# Mutating a minibinder against DNA polymerase III subunit chi

The target was DNA polymerase III subunit chi from Acinetobacter.

Target sequence: MHKISFYLIEKKPQRQVDLACRLCQQIYKKHRIWLYFADQQACEEFDLQLWQFDQSSFIGHGIDQQDAQICLSLTPPNPTFEVCINLSGQPMNITELPHSALHLIEIVGNNEQDKQLAREAFKFYRKLGIEPNVHKI

Starting binder: MEAFLRELRDIFRWAVENDDAEGLRRKLAEYADRNPLTEEEEEFMAAKQEVFLREFYAKEAAQQ

The two are predicted to dock like this:
């Protein structure tokens, strides 16, 4: 069964990529993480940011490194990954993925465009019978 | 700063892949010889090197 979590950035000023780094740090010890991007430059910049972020322990990650604990890619997650953090700027269609169960994480920036996209995605998932979790950050 | 971070990341990834602490020291020294480092950059490099070496020697101890 798929699980959807929305992280709404509204309480503290922070970038989506900054929250994504912290989520990776919280999750990576228990689950493999796919980081989904639409833009090569954004993917490469986040790879560097994640490497810089990990000052106390090495977070195993790499672009298109499907053997790594955290894989960054412009392609959809392969089925061996349990968590996907969507950093592509567009909602994912989870029904087109080969997973039997995936935890999809959407991050919503504190701006009207991101909020509109999130509202549309929320309605889509509810029509599929999935009740998304919402976290206000 | 971004060029510094990219070069360091590549050096450290090389060192992890090759399991080579002496090579890491050499490559970092060579980088510092070519590129004057700010105090912040020196501290960051030293912190990353400390993490690598701690894990490297822990791994060697576990294998013996």
């Amino acid at each position: 069964m798929h699980k959807i979590s929305f992280y709404l950035i509204e309480k503290k000023p922070q970038r989506q990529v900054d929250l994504a780094c912290r989520l990776c740090q919280q999750i990576y010890k228990k689950h493999r993480i796919w980081l989904y991007f639409a833009d090569q430059q954004a993917c490469e910049e986040f790879d560097l940011q994640l490497w810089q972020f990990d000052q106390s322990s090495f977070i195993g990650h790499g672009i298109d490194q499907q053997d790594a604990q955290i894989c960054l890619s412009l392609t959809p997650p392969n089925p061996t990954f349990e968590v996907c953090i969507n950093l592509s700027g567009q909602p994912m269609n989870i029904t087109e993925l080969p997973h039997s169960a995936l935890h999809l994480i959407e991050i919503v920036g504190n701006n009207e465009q991101d909020k509109q996209l999130a509202r549309e995605a929320f309605k889509f998932y509810r029509k599929l019978g999935i009740e998304p979790n919402v976290h206000k950050i | 700063m971004e060029a510094f971070l990219r070069e360091l990341r590549d050096i450290f990834r090389w060192a992890v892949e090759n399991d080579d602490a002496e090579g890491l020291r050499r490559k970092l020294a060579e980088y510092a010889d070519r590129n004057p480092l700010t105090e912040e950059e020196e501290e960051f490099m030293a912190a990353k090197q400390e993490v690598f070496l701690r894990e490297f020697y822990a791994k060697e101890a576990a294998q013996q």

Every structure and outcome described here was predicted by computation, and none was measured in an experiment.

1. The first mutant of the binder had arginine in place of Glu2, leucine in place of Phe4, phenylalanine in place of Leu28 and isoleucine in place of Val51. It was predicted to be harmful. Only Val51 had made a substantial contact, against the target's Ser56, and the mutant could not be placed reliably, so the cause stayed unclear.

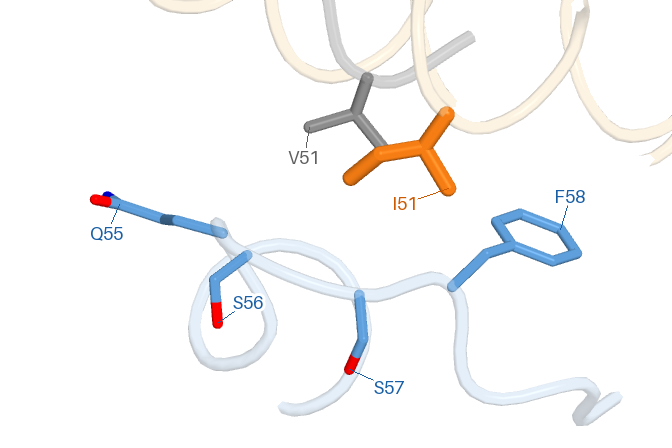
Isoleucine (orange) in place of Val51 (gray), with target residues Gln55 to Phe58 in blue. The close-ups each come from a single predicted structure, whose polar contacts are dashed; the discussion ignores those that don't recur across predictions.

2. Serine in place of Leu8, arginine in place of Glu17, proline in place of Glu39 and alanine in place of Val51 were together predicted to be helpful. Leu8, on the first helix, had rested against the target's Trp51, and serine hydrogen-bonded to it instead. On the third helix, Ala51 met the target's Ser57 and Phe58 rather than Ser56. The other two positions made no lasting contact. Smaller side chains may have let the helices settle closer. This became the best design so far.

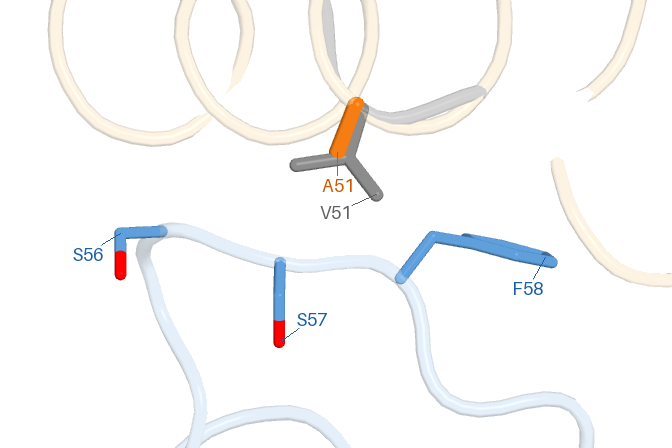
Alanine in place of Val51 by target Ser56, Ser57 and Phe58, with the old binder overlaid on the new pose.

3. Aspartate in place of Val16, with arginine in place of Lys59, was predicted to be very helpful, and both were kept. Position 16 still touched the target's Phe58, and position 59 stayed out of contact. However, the binder's Arg17 now reached the target's Gln65 and formed a salt bridge with its Asp67. Perhaps the aspartate helped orient its neighbor.

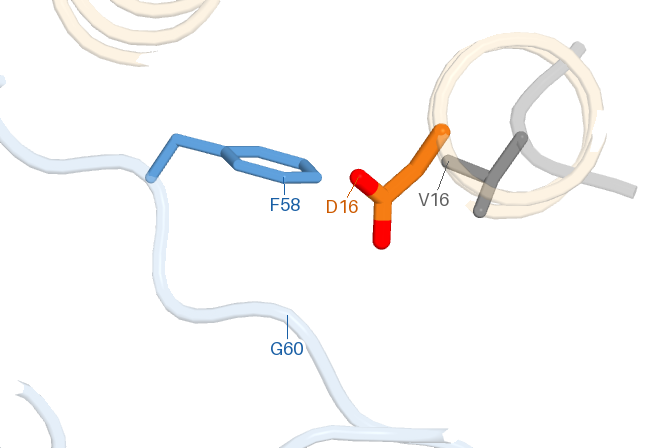
Aspartate in place of Val16, beside target Phe58 and Gly60.

4. Next came aspartate in place of Glu2, lysine in place of Arg6, valine in place of Asp16 and tyrosine in place of Phe52, a set predicted to be very harmful. Positions 6, 16 and 52 kept their partners, but the binder's Arg17 lost both new contacts, consistent with a supporting role for Asp16.

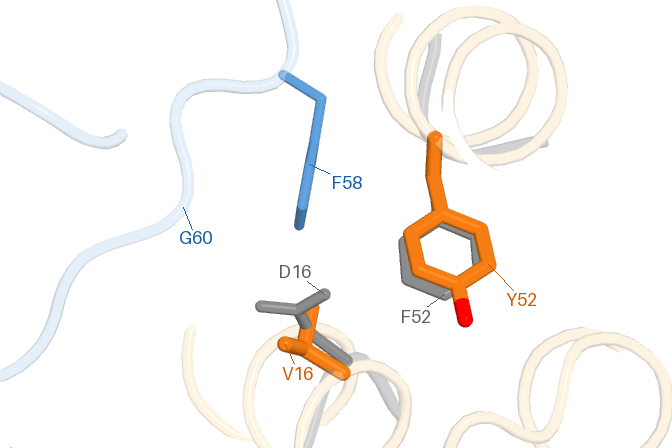
Valine in place of Asp16 and tyrosine in place of Phe52, near target Phe58 and Gly60.

5. With methionine in place of Leu5, tyrosine in place of Glu43, histidine in place of Lys48 and serine in place of Phe52, the predicted effect was severely harmful. No dependable complex emerged. Lys48 had hydrogen-bonded to the target's backbone at Trp51, Asp54 and Ser57, which a shorter, stiffer histidine probably could not match. Serine also removed a ring that had met the target's Phe58.

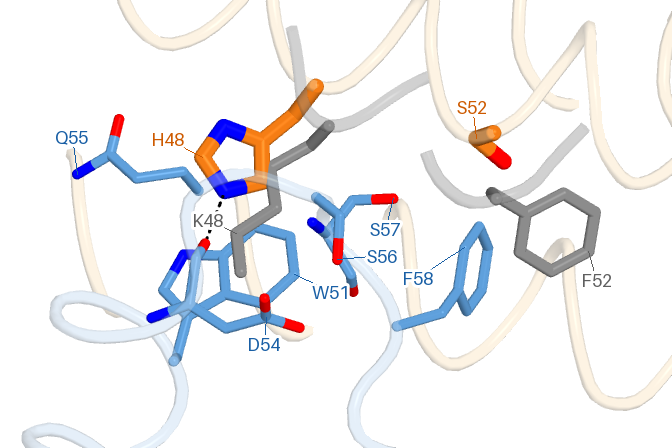
Histidine in place of Lys48 and serine in place of Phe52, with target Trp51 and Asp54 to Phe58.

6. Leucine in place of Ser8, methionine in place of Phe12, glutamate in place of Arg17 and glutamate in place of Ala58 were predicted to be very harmful. The binder's placement became uncertain. Leucine could not supply serine's hydrogen bond, and methionine lacked the ring that had touched the target's Trp51 and Phe58. Either loss may have mattered.

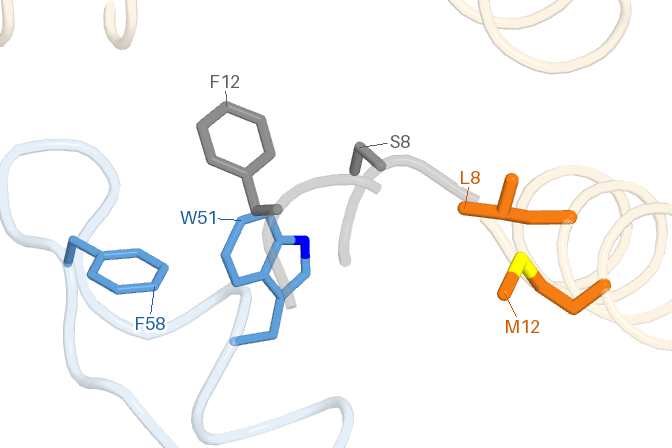
Methionine in place of Phe12 and leucine in place of Ser8, overlaid on the earlier pose by target Trp51 and Phe58.

7. A mutant with phenylalanine in place of Glu2, methionine in place of Glu41, leucine in place of Gln49 and arginine in place of Gln63 was predicted to be helpful, becoming the best design so far. The contacts did not explain why. Position 2 still only grazed the target's Leu48, the others stayed off the interface, and the binder's Lys48 lost a backbone hydrogen bond to the target's Gln55.

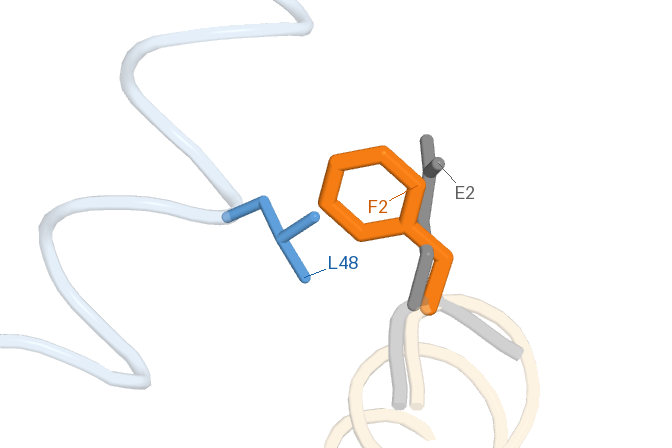
Phenylalanine in place of Glu2, near target Leu48.

8. Pairing valine in place of Asp16 with glutamate in place of Arg17 was predicted to be strongly harmful. Valine still met the target's Phe58, but glutamate only brushed its Gln65. The binder's Arg6, Arg13 and Glu55 lost contacts with the target's Leu48, His61 and Tyr28, respectively, suggesting a disturbance across the interface.

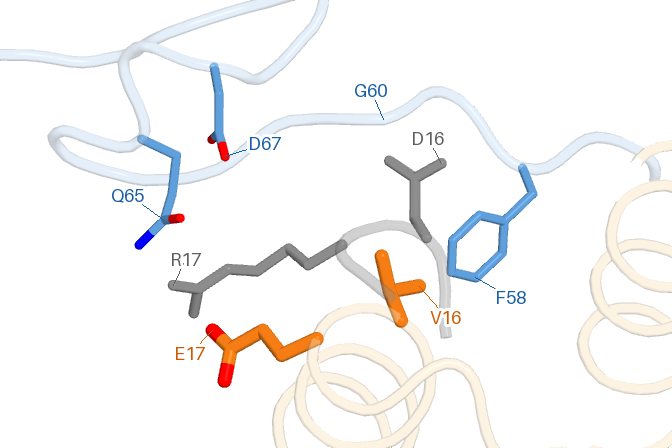
Valine in place of Asp16 and glutamate in place of Arg17, with target Phe58, Gly60, Gln65 and Asp67.

9. Glutamate in place of Ser8, isoleucine in place of Arg9, glutamine in place of Arg13 and tyrosine in place of Ala51 were predicted to be very harmful. Both arginines' salt bridges to the target's Asp47 disappeared, as did serine's hydrogen bond to its Trp51. New interactions, including a bridge from the binder's Arg6 to that aspartate and a hydrogen bond from Tyr51 to the target's Tyr28, apparently could not compensate.

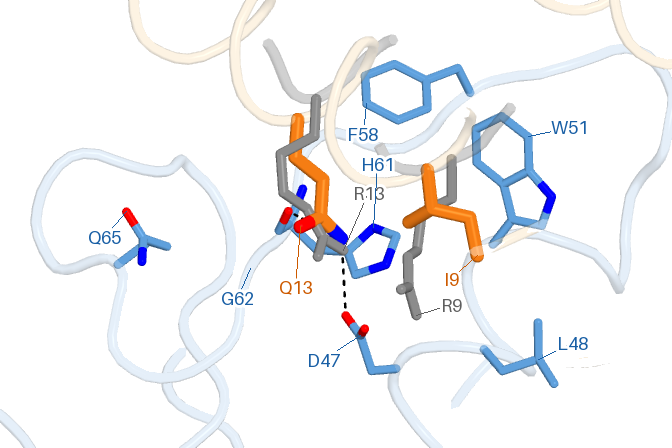
Glutamine in place of Arg13 and isoleucine in place of Arg9, around target Asp47, Trp51 and His61.

10. This mutant combined leucine in place of Ser8, glutamate in place of Arg17, arginine in place of Ala47 and isoleucine in place of Ala51. Predicted to be severely harmful, it yielded no trustworthy arrangement. The alanines had sat against the target's loop at Gln55, Ser57 and Phe58, so crowding was possible, although the first two mutations, shared with mutant 6, might have sufficed.

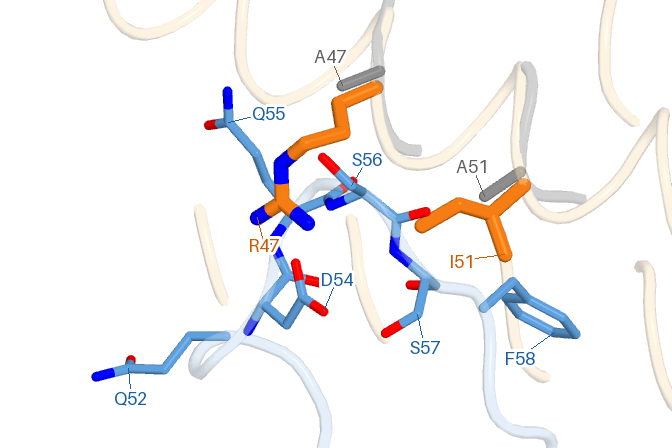
Isoleucine in place of Ala51 and arginine in place of Ala47, overlaid on the earlier pose along target Asp54 to Phe58.

11. Leucine in place of Ser8 and glutamate in place of Arg17 returned, with glycine in place of Phe44 and arginine in place of Glu55. The set was predicted to be very harmful, and the complex was poorly defined. Among several plausible causes, glycine removed a ring that had covered the target's Trp51, Gln52 and Gln55, and it tends to destabilize helices.

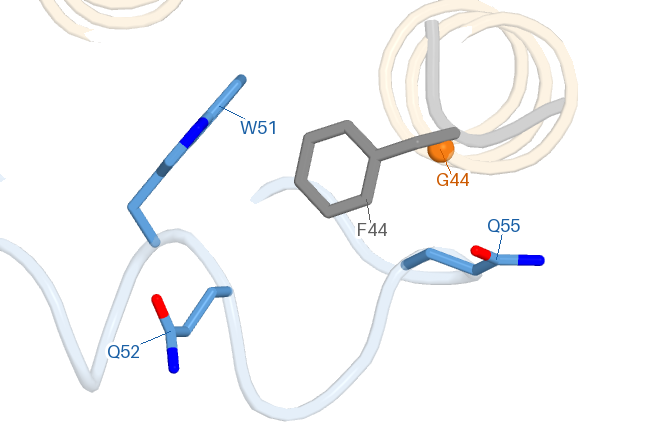
Glycine in place of Phe44, overlaid on the earlier pose by target Trp51, Gln52 and Gln55.

12. Arginine in place of Ala47 and arginine in place of Glu55 were predicted to be harmful. Arg47 added a hydrogen bond to the target's Ser56. Position 55, however, traded a hydrogen bond to the target's Tyr28 and a salt bridge with its Lys29 for contact with its Phe58. That lysine probably favored an acidic partner.

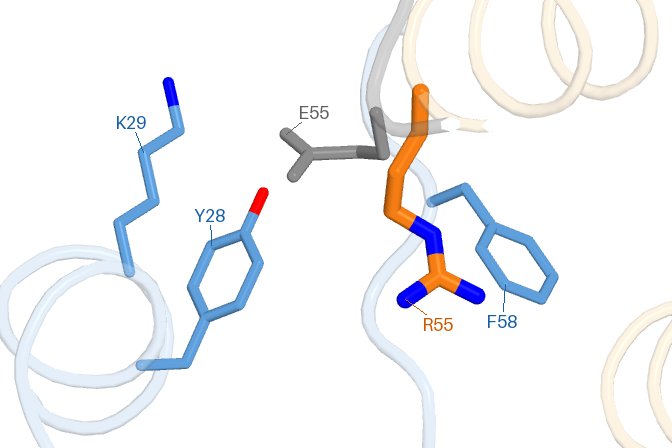
Arginine in place of Glu55, with target Tyr28, Lys29 and Phe58.

13. Introducing alanine in place of Leu5, methionine in place of Arg9, serine in place of Asp16 and aspartate in place of Phe44 was predicted to be strongly harmful. The target's Trp51 lost its contacts with binder positions 5, 8 and 44, which likely left its large ring poorly covered. Uncharged methionine touched the target's Asp47 but could not form a salt bridge.

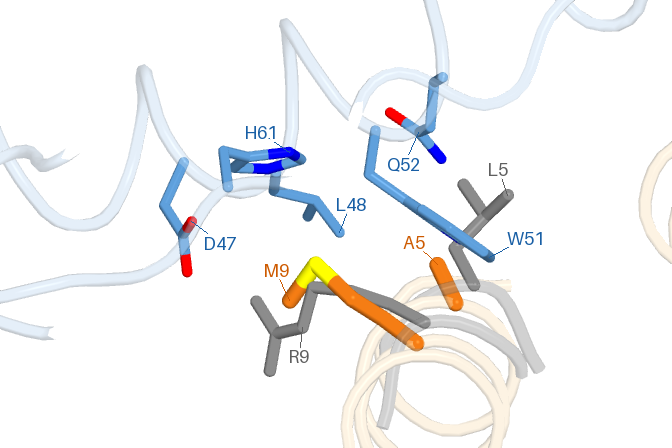
Methionine in place of Arg9 and alanine in place of Leu5, near target Asp47, Leu48 and Trp51.

14. Phenylalanine in place of Leu5, isoleucine in place of Arg13, lysine in place of Arg17 and arginine in place of Lys48 were predicted to be very harmful. The new contacts could not be assigned reliably. Isoleucine had no polar group to replace Arg13's bonds to the target's Asp47 and His61, and arginine's broad tip may have fitted poorly where Lys48 had met the target's backbone.

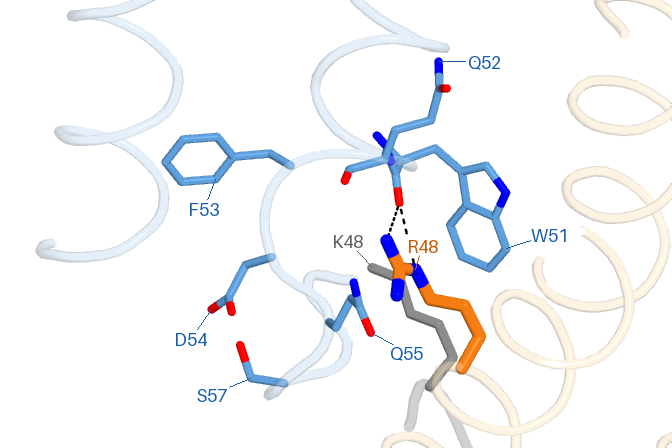
Arginine in place of Lys48, beside target Trp51, Asp54 and Ser57.

15. For serine in place of Phe2, glutamate in place of Arg17, glutamate in place of Ala47 and arginine in place of Glu55, the predicted effect was harmful. The new glutamates hydrogen-bonded to the target's Gln65 and Gln55, but bonds to its Tyr28, Lys29 and His61 were lost. The harm was smaller than in mutant 8, hinting that Glu17 had not been the only problem there.

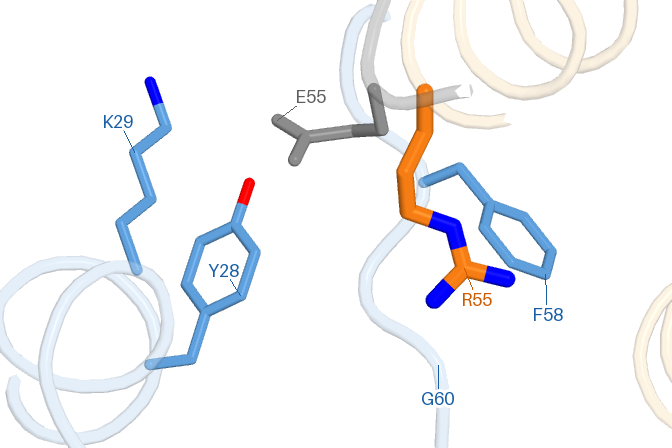
Arginine in place of Glu55, with target Tyr28, Lys29, Phe58 and Gly60.

16. Lysine in place of Arg6, leucine in place of Arg17, glutamate in place of Ala51 and glycine in place of Arg54 were predicted to be harmful. The first three kept or widened their contacts. Glycine gave up a hydrogen bond to the backbone of the target's Ser56 and may have loosened the third helix.

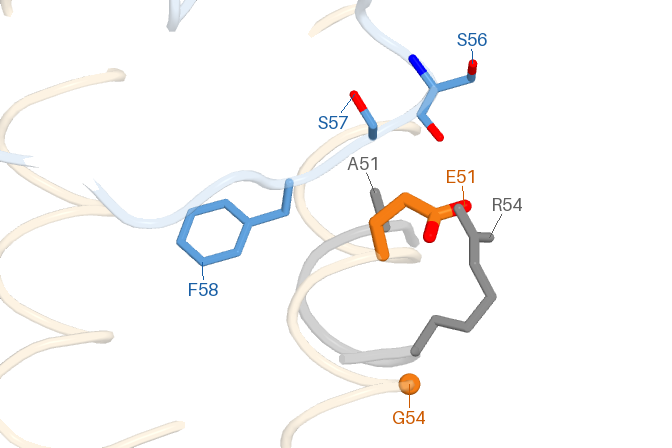
Glutamate in place of Ala51 and glycine in place of Arg54, by target Ser56, Ser57 and Phe58.

17. A mutant carrying aspartate in place of Ser8, glutamate in place of Arg17, glutamate in place of Met41 and lysine in place of Arg59 was predicted to be severely harmful. It found no convincing position on the target. Only Ser8 and Arg17 had been in contact, and a charge at position 8 may have been costly to bury beside the target's Trp51.

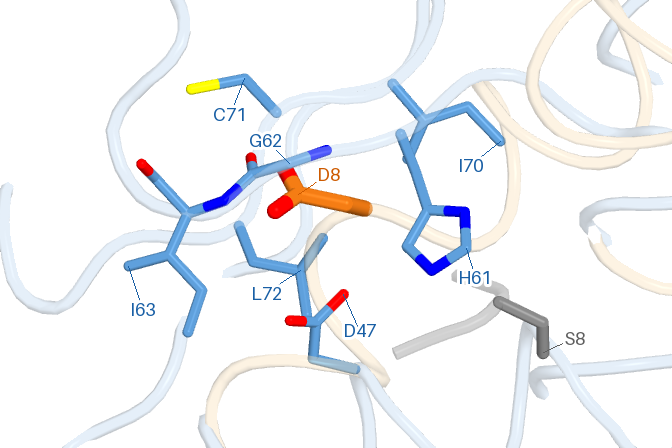
Aspartate in place of Ser8, overlaid on the earlier pose, with target residues including Asp47, His61 and Ile70.

The best design overall was mutant 7, which also carried the mutations of mutants 2 and 3. It was predicted to be far better than the start, with a confidently modelled interface.

Final binder: MFAFLRESRDIFRWADRNDDAEGLRRKLAEYADRNPLTPEMEEFMAAKLEAFLREFYAREAARQ

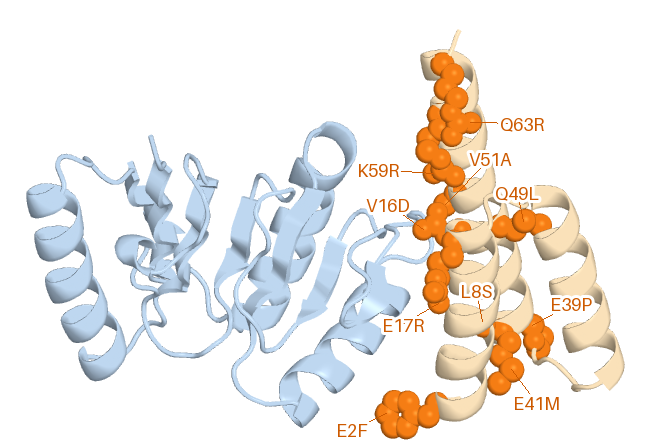
The final complex, with the target pale blue, the binder pale orange and side chains that differ from the start as orange spheres.

The predictions favored a binder that surrounded the target's Trp51 with hydrophobic side chains (Leu5, Phe12 and Phe44) and a small hydrogen-bonding one (Ser8). Along the target's loop from Asp54 to Phe58, they favored the binder's Lys48 and Arg54 for bonding to the backbone, alanines at 47 and 51, and an aromatic ring at 52.

Around that core, they favored matched charges: the binder's Arg9 and Arg13 opposite the target's Asp47, and the binder's Glu55 opposite the target's Lys29. Binder residues Asp16 and Arg17 were best kept together.

The predictions argued against reversing the charge at binder positions 17 or 55, putting leucine or an acid at 8, returning valine to 16, or stripping away the side chains around the target's Trp51. Because mutations always came in groups, each of these single-position preferences remained an inference.